User: My target is an HD domain-containing protein from Eubacteriales: MDRQYTRIDSVRAVLDAALKAIPDEEKKRCAYVHLYGTGQAAAFLSMKRGGDRATAELAEIAGMLHDYAKYIEGGKEEHADRSARYAQVHLKELGEFSEAEIRLVCNAIAAHSSKDTVGSPFDEVLKDADEMQHYFRNPVEEHYFRHERVQQLLREFGIRA

My starting design is a 63-residue minibinder: MTKEEIKEFIEEMKKKKRLTPKEKMKLKYLIVENQDEELFDALFELFNEAIEKAKKLKEEEKQ

How does it sit on the target?

Advisor: Its second and third helices lie against a mostly helical surface. From binder helix 2, K28 and I31 rest on target V89, and V32 on target R85 and Y86. From helix 3, F40, F44, F47, N48 and I51 cover target R85, Q88, V89 and K92. Salt bridges join binder K28, E33 and E37 to target E93, R82 and R85, respectively. All structures and binding effects here come from a model's assessment of the interface, not from measurement.

User: As a first step, would Q35->K bind better or worse than the start?

Advisor: Neither; predicted binding is about the same. The loop glutamine only grazes target E78, and lysine brushes E78 and R85 without forming a salt bridge. The start remains the working design.

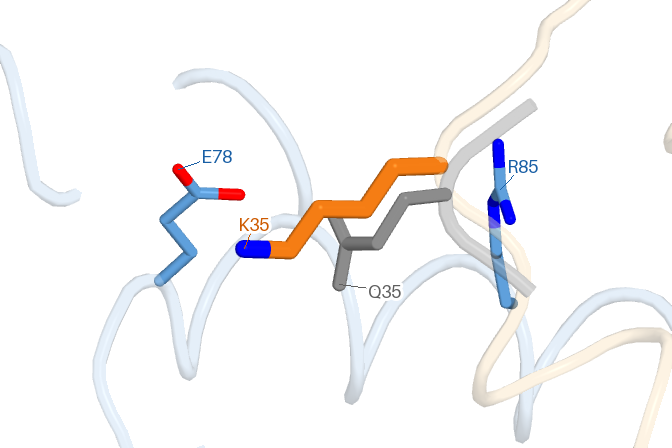
Q35->K near target E78 and R85, with the old side chain gray, the new one orange and target residues blue. Dashes in these pictures mark polar contacts in a single prediction; the text follows the consensus of the predictions, so the two can differ.

User: Is V32->W a gain-of-affinity mutation?

Advisor: No, predicted affinity falls sharply. Valine fits against target R85 and Y86, whereas the tryptophan variant cannot be placed reliably. The large ring probably needs more room than this part of helix 2 has.

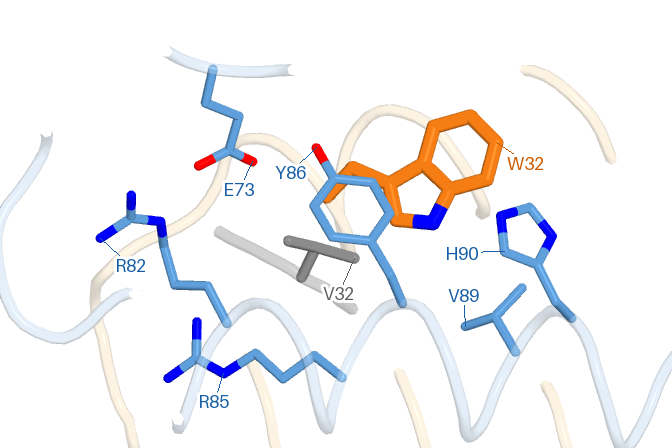
V32->W among target R82, R85, Y86 and V89.

User: Following E37->W, how does the binder compare with the working design?

Advisor: It is predicted to bind far worse. The helix 3 glutamate pairs with target R85, and with tryptophan no dependable binding arrangement emerges. Lost charge, added bulk or both could be responsible.

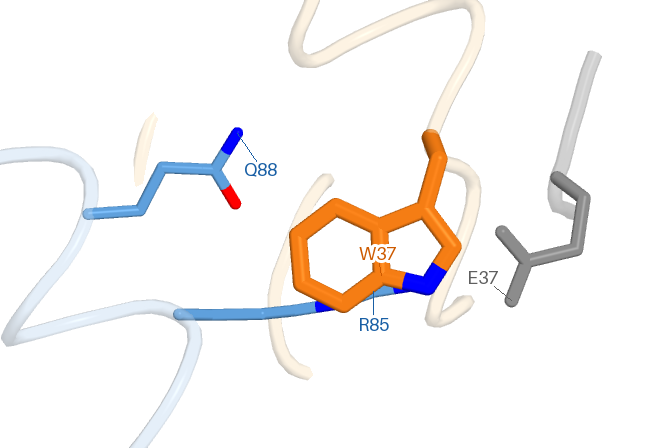
E37->W overlaid on the earlier pose, beside target R85 and Q88.

User: What's the binding outcome of N34->E?

Advisor: No meaningful shift is predicted. Both loop residues hydrogen-bond to target R85 through the backbone, which may explain why this side-chain swap matters little.

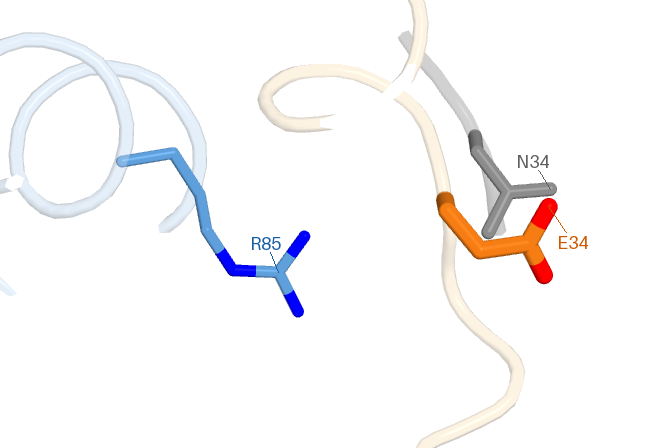
N34->E beside target R85.

User: Does E37->D/F44->G/I51->V improve binding, or is it a liability?

Advisor: It's a major predicted liability, leaving no credible pose. Three helix 3 side chains shrink: E37, which pairs with target R85; F44, which covers target Q88 and K92; and I51, which also meets K92. Losing the ring plausibly hurts, but this step cannot separate the three.

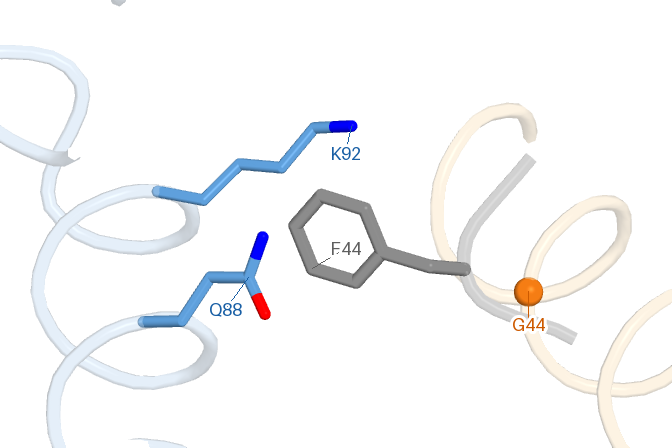
F44->G beside target Q88 and K92.

User: Would N48->V bind better or worse than the working design?

Advisor: About the same, by prediction. Asparagine and valine both lean on target K92 from helix 3, so the polar amide seems dispensable.

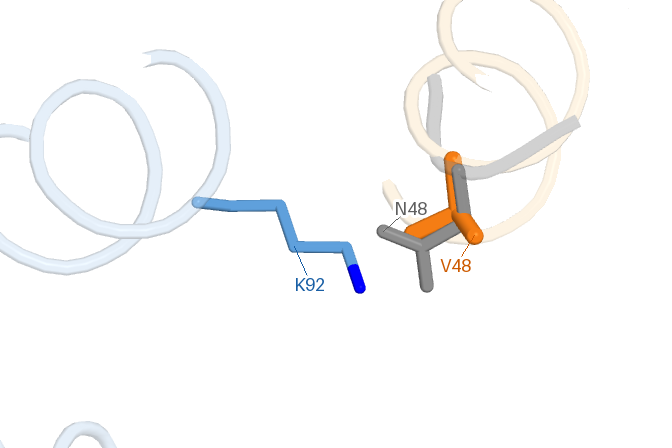
N48->V beside target K92.

User: Does K28->A/E33->M/N48->F gain affinity?

Advisor: No, it reduces predicted affinity, and the binder's placement becomes uncertain. Alanine and methionine cannot keep the salt bridges to target E93 and R82, and phenylalanine adds bulk where N48 meets target K92. Those changes may outweigh any relief from removing E33's negative charge near target E73.

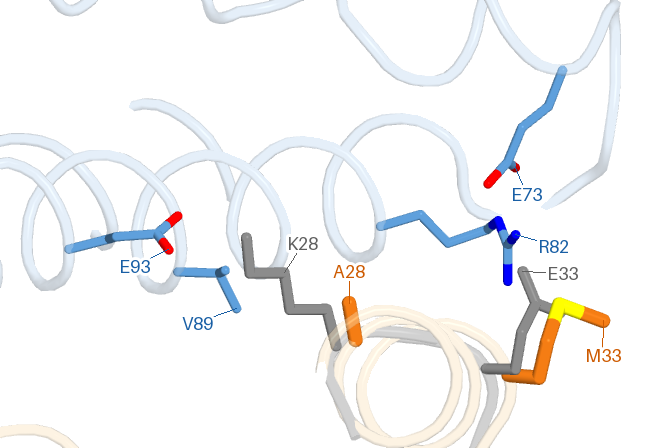
K28->A/E33->M overlaid on the earlier pose, with target E73, R82, V89 and E93.

User: Following Q35->K/F44->Y/N48->G, how does the binder compare?

Advisor: It is predicted to bind far better and becomes the working design. Y44 keeps the ring's contacts with target Q88 and K92 and also reaches target E99, forming a hydrogen bond that phenylalanine's side chain cannot. K35 now makes a salt bridge with target E78, G48 scarcely meets K92, and binder F47 gains contact with target E93.

Since Q35->K alone is neutral, the gain probably involves the helix 3 mutations, perhaps through a small shift in seating. This step isolates neither.

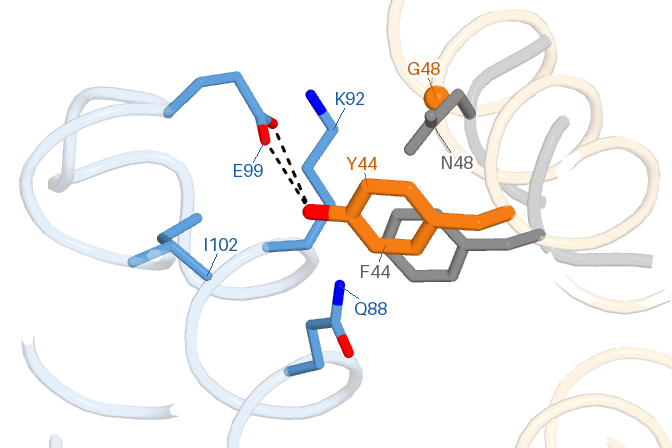
F44->Y/N48->G with target Q88, K92, E99 and I102.

User: What's the outcome of R18->Q/K28->M/Y44->F on that design?

Advisor: A large predicted reduction in binding, with no settled pose. Loop residue R18 has no consistent target contact, so the likelier causes are losing K28's salt bridge to target E93 and Y44's hydrogen bond to target E99.

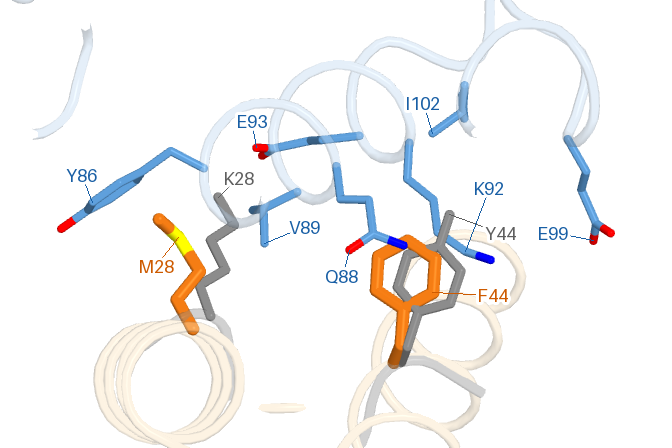
K28->M/Y44->F with target Q88, V89, K92, E93 and E99.

User: Does F40->E improve binding, or is it a liability?

Advisor: It's a severe liability in the prediction. F40 lies against target R85 and Q88, and the variant has no reliable placement. Although glutamate could in principle pair with arginine, this spot appears to need the ring's broad packing surface.

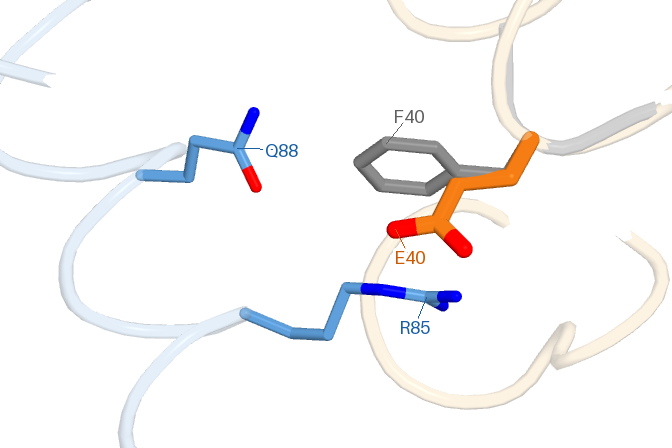
F40->E overlaid on the earlier pose, beside target R85 and Q88.

User: Would Y44->E bind better or worse?

Advisor: Far worse, the model predicts, and it finds no convincing complex. Glutamate gives up the ring spanning target Q88, K92 and E99, and its charge may also repel E99.

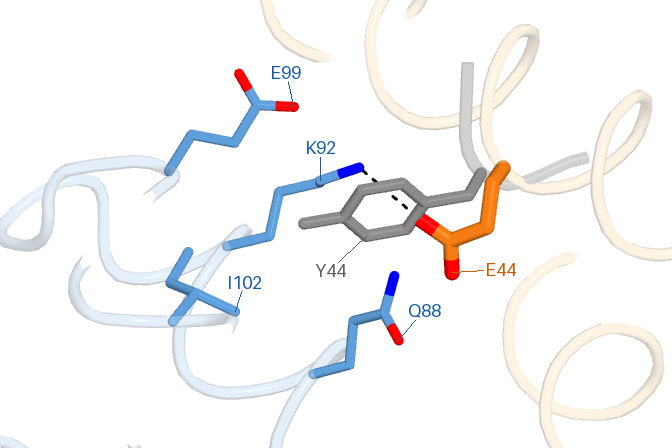
Y44->E with target Q88, K92, E99 and I102.

User: Does E33->D/Y44->H/I51->V raise affinity?

Advisor: No, computed affinity drops steeply. D33 retains the salt bridge to target R82 and no longer sits close to target E73, while V51 meets target E93 instead of K92. H44 contacts and hydrogen-bonds to target Q88 but loses K92 and E99. That shorter reach is a plausible cause, though the mutations come together.

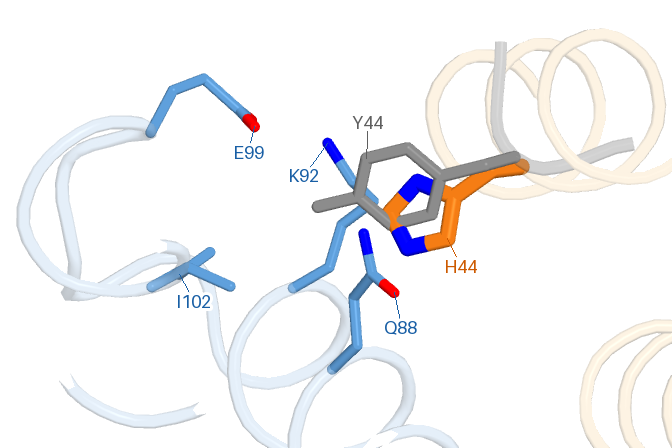
Y44->H with target Q88, K92, E99 and I102.

User: Following I31->N/Y44->F/F47->I, how does binding compare?

Advisor: It is expected to be far weaker, and no trustworthy pose remains. Binder I31 and F47 both contact target V89, so making one polar and the other smaller probably erodes that hydrophobic patch. The hydroxyl that bonds to target E99 goes too.

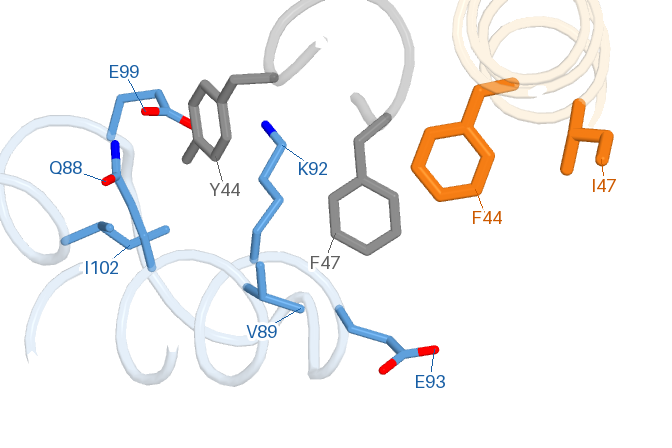
Y44->F/F47->I overlaid on the earlier pose, with target Q88, V89, K92, E93 and E99.

User: What's the binding outcome of Y44->H alone?

Advisor: A large predicted reduction, this time without a well-defined pose. Histidine is enough to do the damage, presumably because its smaller, more polar ring cannot replace tyrosine across target Q88, K92 and E99.

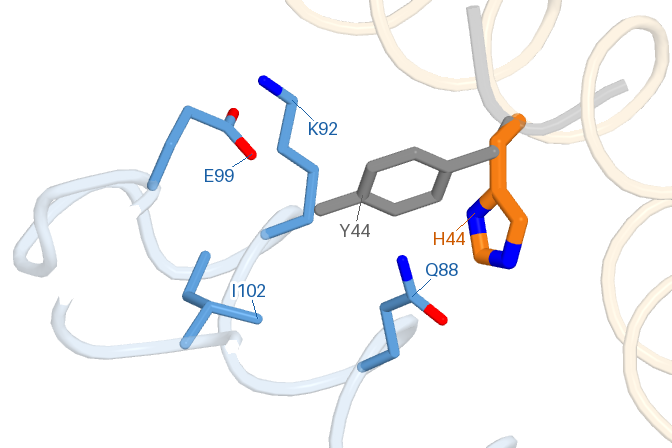
Y44->H beside target Q88, K92, E99 and I102.

User: Does I31->L improve binding, or is it a liability?

Advisor: It improves predicted binding and joins the working design. Leucine still rests on target V89, while the backbone hydrogen bonds from binder positions 31 and 34 to target R85 disappear. The contacts don't explain the gain, though leucine's different branching may suit helix 2 better.

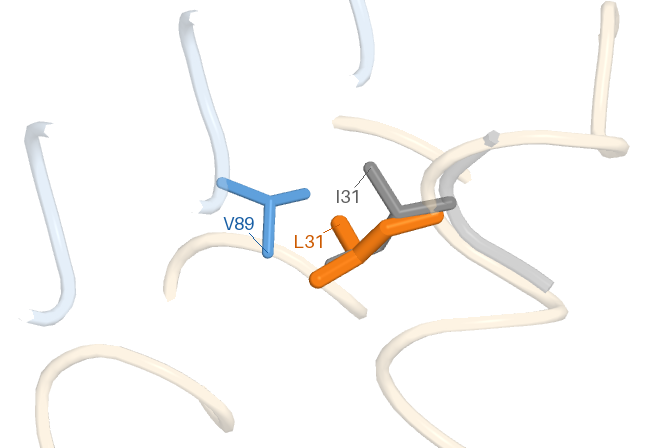
I31->L beside target V89.

User: Would Y44->F alone bind better or worse than this working design?

Advisor: Worse, by prediction. Phenylalanine keeps target Q88 and K92 but loses both packing and hydrogen bonding with target E99. This step isolates the hydroxyl, supporting the inference that reaching E99 matters.

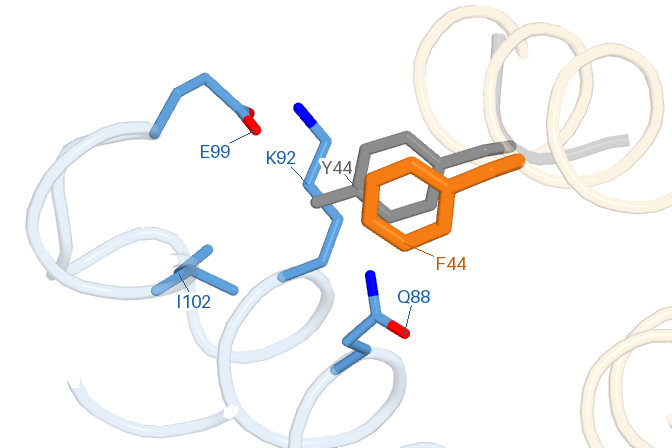
Y44->F with target Q88, K92, E99 and I102.

User: Is N34->T a gain-of-affinity mutation?

Advisor: Yes, predicted affinity improves, and T34 is carried forward. Both residues only skim target R85, so the contacts offer no explanation. An effect on the loop's shape is possible.

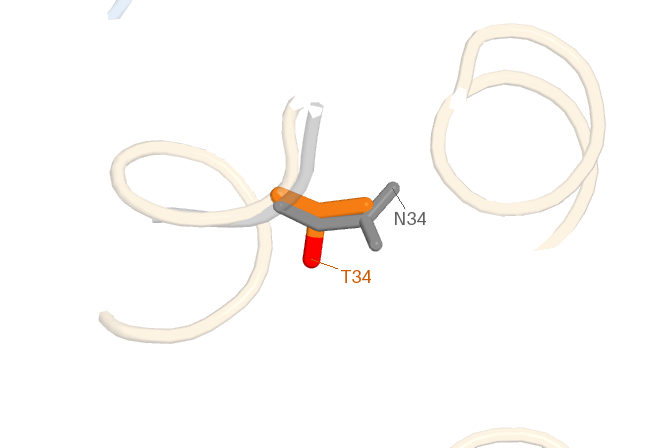
N34->T, with no target residue close enough to draw.

User: Following T34->W/Y44->K/G48->E, how does the binder compare?

Advisor: It is predicted to bind far worse and cannot be docked with confidence. Lysine removes the ring lying across target Q88, K92 and E99, while larger residues replace T34 and G48, which only brush target R85 and K92. Losing tyrosine fits the earlier steps, but any of the three could contribute.

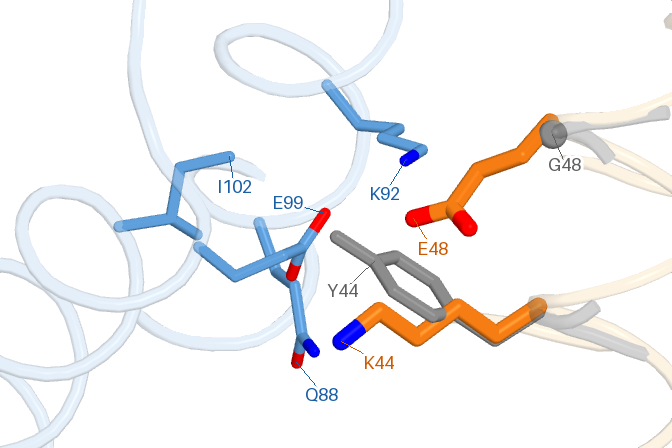
Y44->K/G48->E overlaid on the earlier pose, with target Q88, K92, E99 and I102.

User: Which design ranks best overall?

Advisor: The one carrying I31->L/N34->T/Q35->K/F44->Y/N48->G, which has a confidently modelled interface and is predicted to bind far better than the start.

Its sequence is: MTKEEIKEFIEEMKKKKRLTPKEKMKLKYLLVETKDEELFDALYELFGEAIEKAKKLKEEEKQ

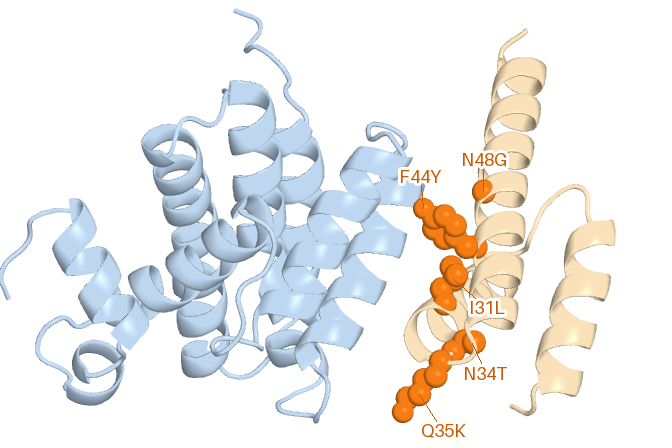
The whole final complex, with the target pale blue, the binder pale orange and side chains that differ from the start as orange spheres.

User: What does this target want from a binder?

Advisor: The predictions favor an aromatic face on helix 3: F40 against target R85 and Q88, Y44 across target Q88, K92 and E99, and F47 over target V89, K92 and E93, with I51 alongside. Tyrosine at 44 is best supported, outranking phenylalanine, histidine and glutamate in single mutations. On helix 2, they favor aliphatic side chains, with L31 on target V89 and compact V32 against target R85 and Y86.

Around that core, binder K24 and K28 pair with target E93, E33 with target R82, and K35 with target E78. The individual worth of these bridges, like that of F47 and I51, is not isolated. Threonine is preferred at loop position 34, and glycine at 48 is supported only in combination.

The predictions argue against tryptophan at 32, glutamate in place of the rings at 40 or 44, and stripping several salt bridges or packing side chains at once. Tryptophan at 37 is also disfavored, although E37's starting salt bridge is not among the final contacts.